# Side-chain swaps in a minibinder against an IS200/IS605 family transposase

The starting design was a 63-residue minibinder modeled against an IS200/IS605 family transposase from the Microgenomates group.

Target sequence: MEIKHITHTAYDITYHFTFIPKYRKRKLVGNIKKRLDGMIRFCAQINNFEIVELNIQPDHIHLLLGAKPTYSPSRIMQLIKGGTSKKLRELFPSLEEAVWANSFWSEGYFVGTVGHRNLSSVIKYVQDQ

Starting design: MIEEKILNIQVEVGGKIYTQTIKIRYESETLKILEIEQDDPHLGMSAEIMYAIDDEAKRQLRQ

This is the structural model for those sequences.
Amino acid sequence: MEIKHITHTAYDITYHFTFIPKYRKRKLVGNIKKRLDGMIRFCAQINNFEIVELNIQPDHIHLLLGAKPTYSPSRIMQLIKGGTSKKLRELFPSLEEAVWANSFWSEGYFVGTVGHRNLSSVIKYVQDQ
Amino acid sequence: MIEEKILNIQVEVGGKIYTQTIKIRYESETLKILEIEQDDPHLGMSAEIMYAIDDEAKRQLRQ
């Protein structure tokens, strides 16, 4: 059994975000995946978000993230999507024109708040994806 | 204008039926969905299920 210790303050909120590339493409592989992993972790570091778990699949991302209550889910996603989209464009300019003619990510995202009672089971779920 | 709405979603993916209540935030002029808040944090979903939920939500908004 794998249990991850969380170092959040008592007042932080843990979210499970799921977000997907536009046009339903399986682009999150190889070098893109490697760079994206680092970019998300860096964005979290500079904004004082805690990454509880991050699972990058070819066509979607599961992100368990802890943040202070002053950060809305929409603000967190704005920072992560915006930062990663900009950097991916700089590093992979040769991707399809349709990708860079539009946003890299779909405009929406899925979010659920993770309570303390559910945290270990959600961590395991995200790890097993 | 950004509005909120609660939708009851039922989608079929891979021969299975997935039902959940979601709260969405969307742009009323364009019907663009900005956020889908789910009440189950496990989100037991593949990308295919997520796309199906997004498509069904848009379909309900257009009615």

The binder's third strand paired with the target strand carrying Y109, F110 and V111. Its first helix lay against target V122 and Y125, while its second covered target T18, I20, H60 and F110 and formed a salt bridge with target R24. All structures and binding effects here were computed, not measured, and may be mistaken. Swaps always refer to binder residues.

## Step 1. I33M+L43F

I33, in the third strand, grazed target E107 and G108, while L43, in the first helix, had no stable contact. The modeled complex suggested that the pair left binding about unchanged, and it was not kept. M33 and F43 only brushed the target, probably too lightly to matter.

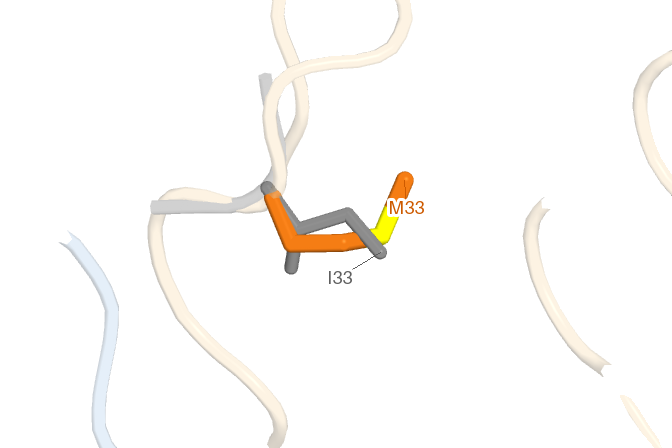
I33M, with the old side chain gray and the new one orange; target residues, blue in close-ups, are too distant to appear. The close-ups each come from a single predicted structure, whose polar contacts are dashed; the text goes by what most predictions agree on, which may be fewer bonds.

## Step 2. K32M+L34D+E35Y

In the third strand, K32 formed a salt bridge with target E107, L34 grazed target residues 107–109, and E35 hydrogen-bonded to target Y109. Predicted affinity fell sharply, with no reliable pose. Lost polar contacts or aspartate's poor strand propensity could have been responsible.

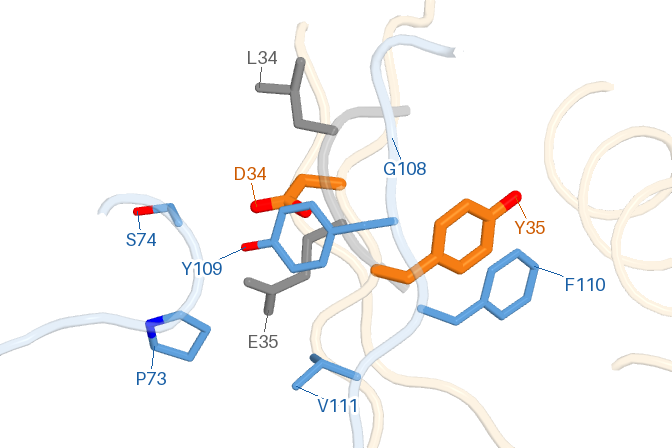
L34D and E35Y on the earlier pose, near target Y109 and V111.

## Step 3. L34F+G44T+M45E

L34 lay lightly against the target strand. In the first helix, G44 grazed target Y125 and M45 made a backbone hydrogen bond to it. The computed call was favorable, and the variant became the running best.

F34 paired backbone to backbone with target Y109. T44 hydrogen-bonded to target T18, packed against T18 and F110, and bonded through its backbone to target H62. E45 made only glancing contacts. The added anchoring plausibly outweighed losses that included K32's salt bridge, although the swaps were not separated here.

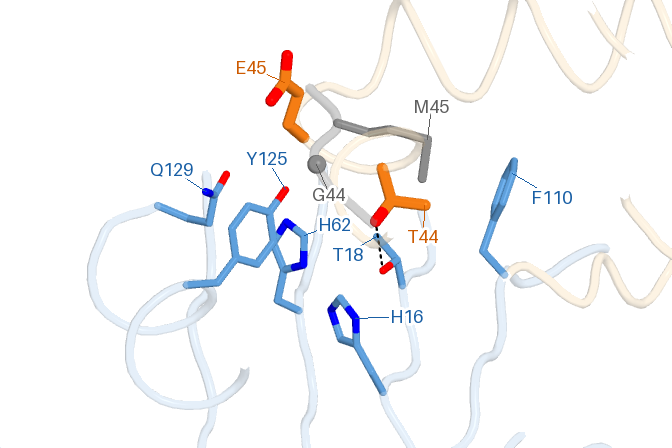
M45E and G44T near target T18, H62, F110 and Y125.

## Step 4. F34L+T44G+Y51K

F34 and T44 held their newly gained contacts, while Y51, in the second helix, rested on target I20 and R24 and hydrogen-bonded to the target P21 backbone. Modeling suggested much looser binding and found no dependable pose. Undoing two earlier swaps may have contributed, as may the lysine.

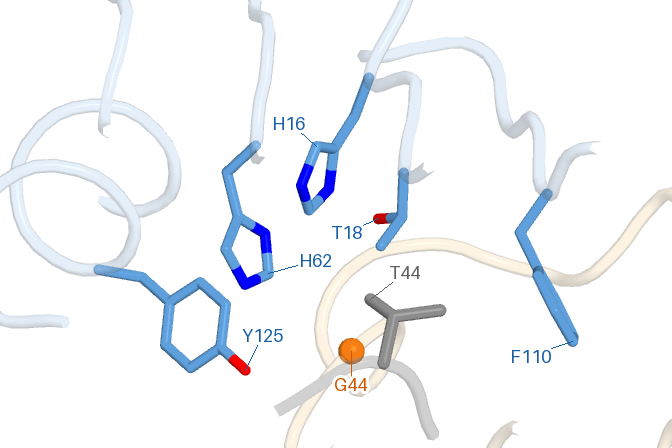
T44G near target T18, H62 and F110.

## Step 5. K32Y+A47N

K32 now only skimmed target E107, and A47, in the second helix, sat against target D59. Predicted affinity dropped steeply, and the binder could not be placed reliably. Asparagine may have crowded a site suited to a small, helix-favoring residue.

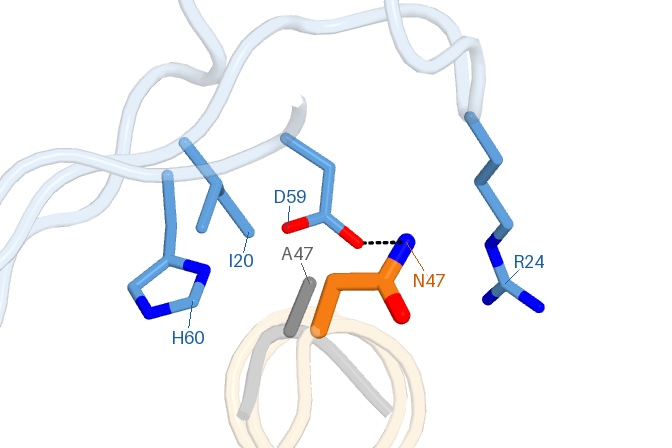
A47N near target I20, D59 and H60.

## Step 6. T44Y+E45F

T44 was anchored at target T18, H62 and F110, whereas E45 grazed target H60, Y125 and Q129. The computed call was unfavorable. Y44 lay against target Y125, and F45 against target H16, H62 and Y125. This aromatic packing apparently did not repay the loss of threonine's contacts.

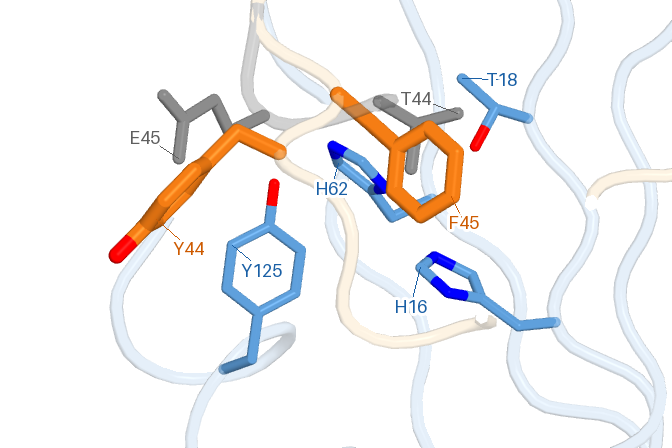
T44Y and E45F near target T18, H62 and Y125, with the old binder laid onto the new pose.

## Step 7. Q38L

Q38, in the third strand, paired with the backbone of target V111. The modeled complex suggested that leucine loosened binding. L38 kept the pairing and added packing against target F110, so the contacts did not explain the decline.

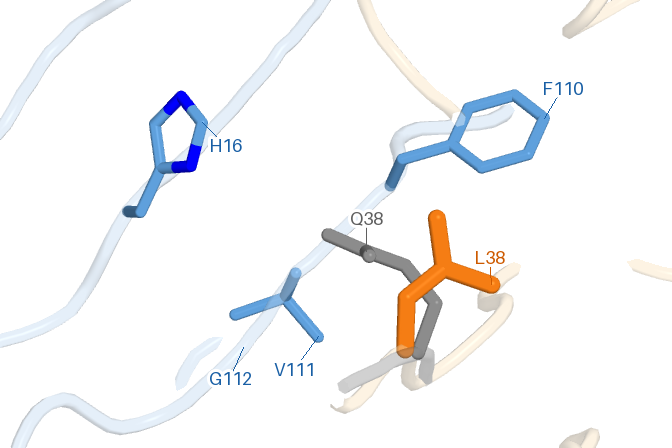
Q38L near target F110 and V111.

## Step 8. F34L+E35D

F34 paired with target Y109, while E35 hydrogen-bonded to that tyrosine and packed against it and target V111. Predicted affinity went far down, with no credible pose. Aspartate is shorter and less suited to strands than glutamate, but losing F34 could also have mattered.

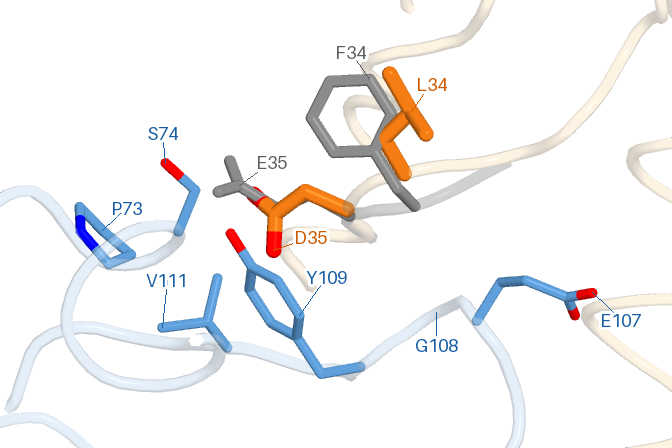
E35D and F34L on the earlier pose, near target Y109 and V111.

## Step 9. I33N+M50I+Y51V

I33 skimmed target E107 and G108. In the second helix, M50 packed against target T18, I20, H60 and F110, and Y51 against target I20 and R24. The computed call was strongly unfavorable, and no pose was convincing. Shorter, beta-branched residues may have underfilled the patch and weakened the helix.

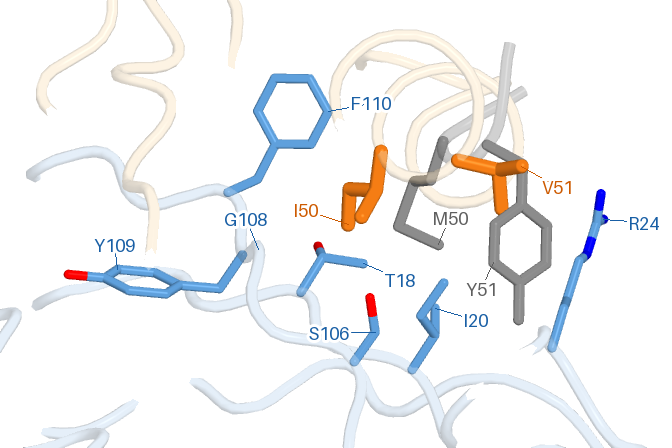
M50I and Y51V near target T18, I20, R24 and F110.

## Step 10. T44S

T44 combined hydrogen bonds to target T18 and H62 with packing against T18 and F110. Modeling suggested that serine loosened binding. S44 kept the hydrogen bonds but lost F110, which implied that threonine's methyl group provided useful packing.

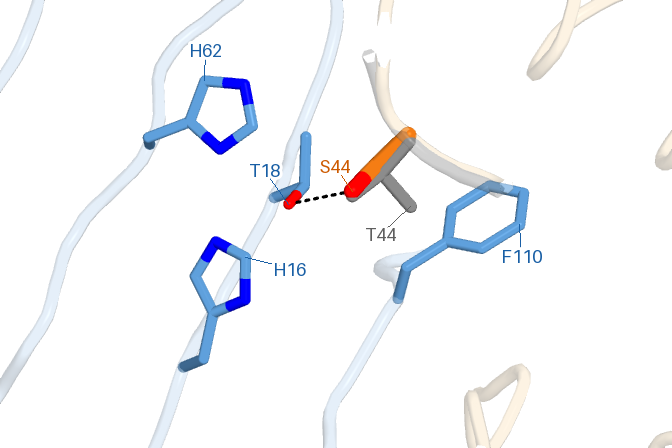
T44S near target T18, H62 and F110.

## Step 11. I33V+A47G+D55E

I33 grazed target E107 and G108, A47 rested on target D59, and D55, in the second helix, formed a salt bridge with target R24. Predicted affinity fell greatly, leaving no trustworthy pose. Glycine may have cost packing and helix stability, though it was not tested alone.

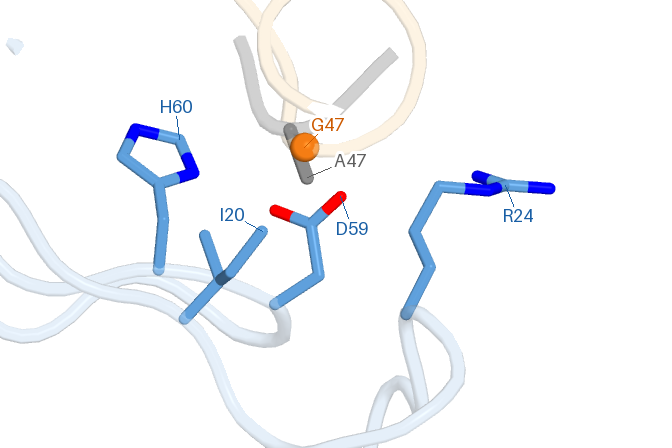
A47G near target I20, D59 and H60.

## Step 12. P41S

P41, in the first helix, packed against target Y125 and made a backbone hydrogen bond to it. The computed call was unfavorable. S41 had no lasting contact, and binder H42 also left Y125, suggesting that the rigid proline had positioned this segment.

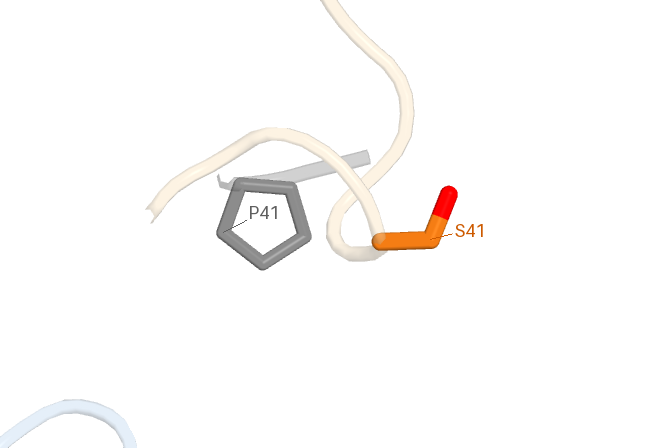
P41S, with the old binder laid onto the new pose and no target residue near enough to draw.

## Step 13. E35M+T44K+E45Y

E35 hydrogen-bonded to target Y109, T44 to target T18, and E45 touched the target only lightly. Modeling suggested far looser binding, without a settled pose. Methionine probably could not replace glutamate's hydrogen bond, and lysine may have fitted threonine's site poorly.

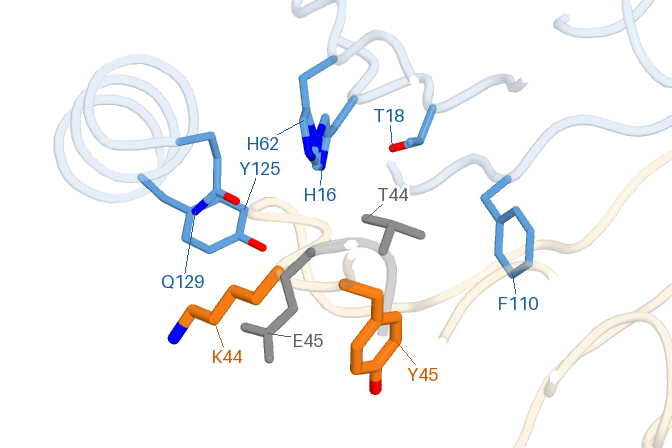
T44K and E45Y on the earlier pose, near target T18, H62 and Y125.

## Step 14. E45M+Y51W

E45 brushed target H60, Y125 and Q129, while Y51 lay on target I20 and R24 and bonded to the target P21 backbone. Predicted affinity went down. M45 reached target F110, and W51 kept the packing but lost the hydrogen bond, one possible cause.

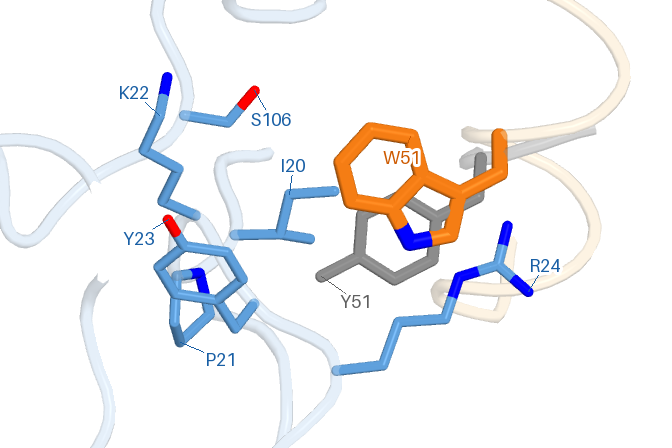
Y51W near target I20, P21 and R24.

## Step 15. Y51R

Y51 offered both packing against target I20 and R24 and a hydrogen bond to target P21. The computed call was favorable, and Y51R joined the running best.

R51 preserved these contacts, as a long side chain with a hydrogen-bonding tip can, and binder A47 gained packing against target I20. However, R51 placed a like charge beside target R24, and binder D55 lost its salt bridge, so the contacts only partly explained the gain.

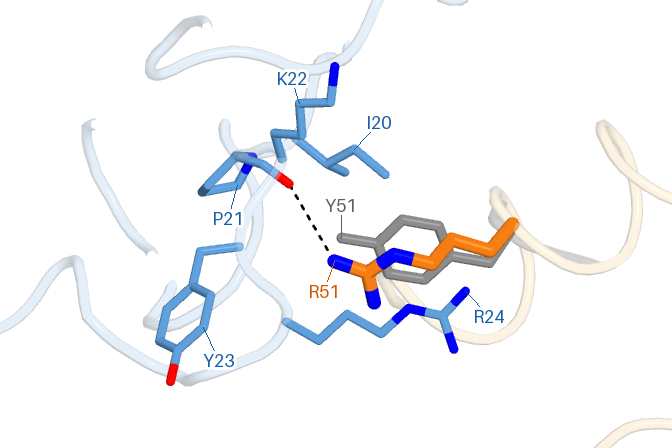
Y51R near target I20, P21 and R24.

## Step 16. E27D+I36T+D54S

I36, in the third strand, paired with the backbones of target Y109 and V111 and packed against target F110. E27, in the second strand, and D54, in the second helix, made no persistent contact. Modeling suggested much weaker binding and gave no reliable pose. The contacts could not identify the cause.

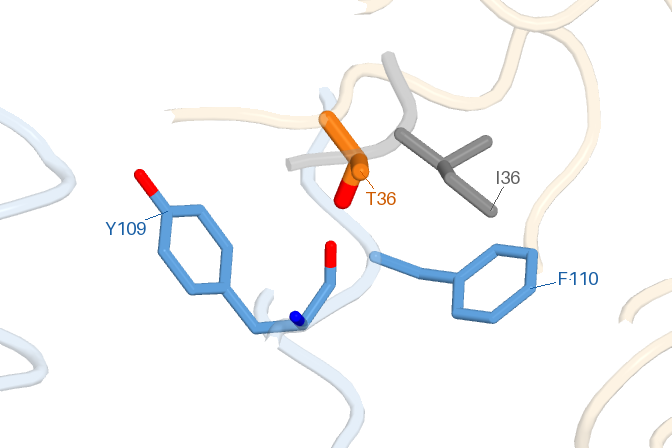
I36T on the earlier pose, near target Y109 and F110.

## Step 17. Q20G+I36T

Binder Q20, in the second strand, had no stable target contact, while I36 lay along target Y109, F110 and V111. Predicted affinity rose sharply, and both swaps entered the running best.

G20 stayed clear of the target. T36, beta-branched like isoleucine, retained the pairing and packing, and binder E37 and Q38 gained contact with target V111. The strand may have settled more closely, but neither swap could be credited alone. Since T36 was tolerated here, step 16's decline probably involved E27D or D54S.

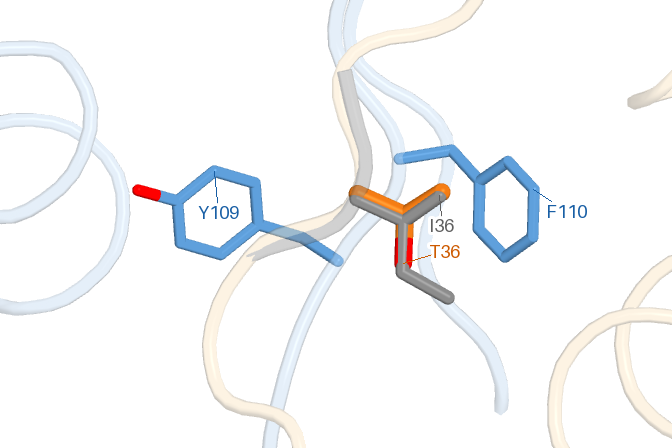
I36T near target Y109 and F110.

## Step 18. M50R

M50 spanned target T18, I20, H60 and F110. The computed call was strongly unfavorable, with no dependable pose. Arginine probably forced a bulky charged group into a largely nonpolar site.

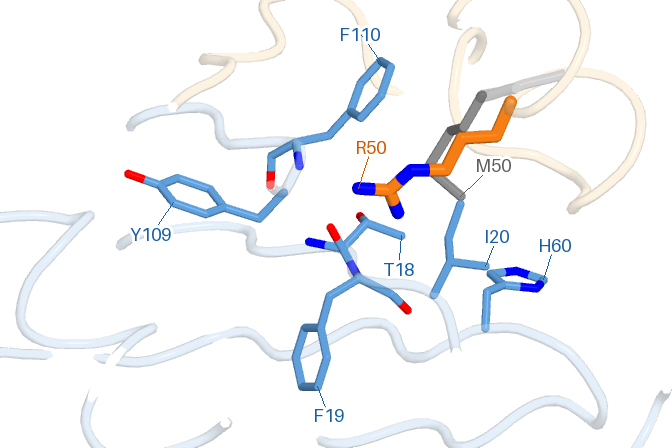
M50R on the earlier pose, near target T18, I20, H60 and F110.

## Step 19. I33K+Q38K

I33 skimmed target E107 and G108, while Q38 packed against target F110 and V111 and paired with the V111 backbone. Modeling suggested far looser binding, and no credible pose emerged. The added charges may have disturbed the strand or its packing.

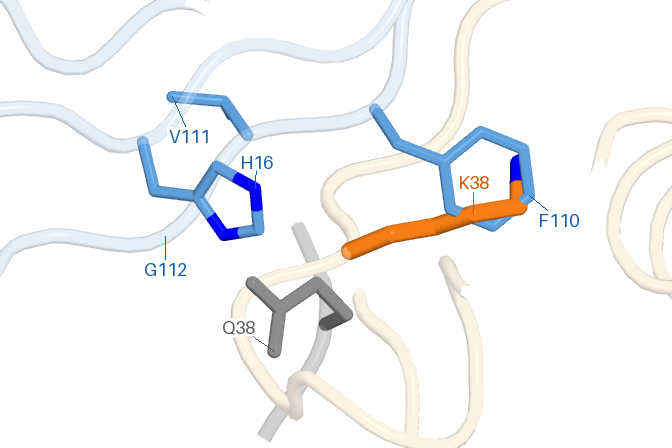
Q38K on the earlier pose, near target F110 and V111.

## The best design and the target's preferences

The best design carried Q20G+L34F+I36T+G44T+M45E+Y51R. It was predicted to bind far better than the start, with a confidently modeled interface.

Final design: MIEEKILNIQVEVGGKIYTGTIKIRYESETLKIFETEQDDPHLTESAEIMRAIDDEAKRQLRQ

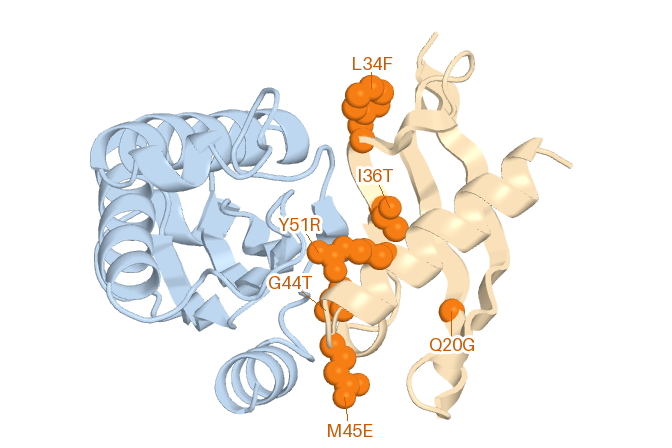
The final complex, with the target pale blue, the binder pale orange and side chains changed from the start as orange spheres.

The predictions favored a binder strand paired with target Y109 and V111, carrying F34, a hydrogen-bonding E35, a beta-branched residue at 36 and Q38. Target F110 was the shared packing center, met by binder T36, Q38, T44, M50 and I53. Single swaps supported a rigid proline at binder position 41 against target Y125, threonine over serine at 44, and nonpolar methionine over arginine at 50. Arginine was preferred at 51, over target I20 and R24, despite the like charge.

The predictions most clearly disfavored charge at 50, serine at 41 or 44, and leucine at 38. Combined swaps argued more tentatively against bulky residues at 44, aspartate in the pairing strand, and replacing the small A47.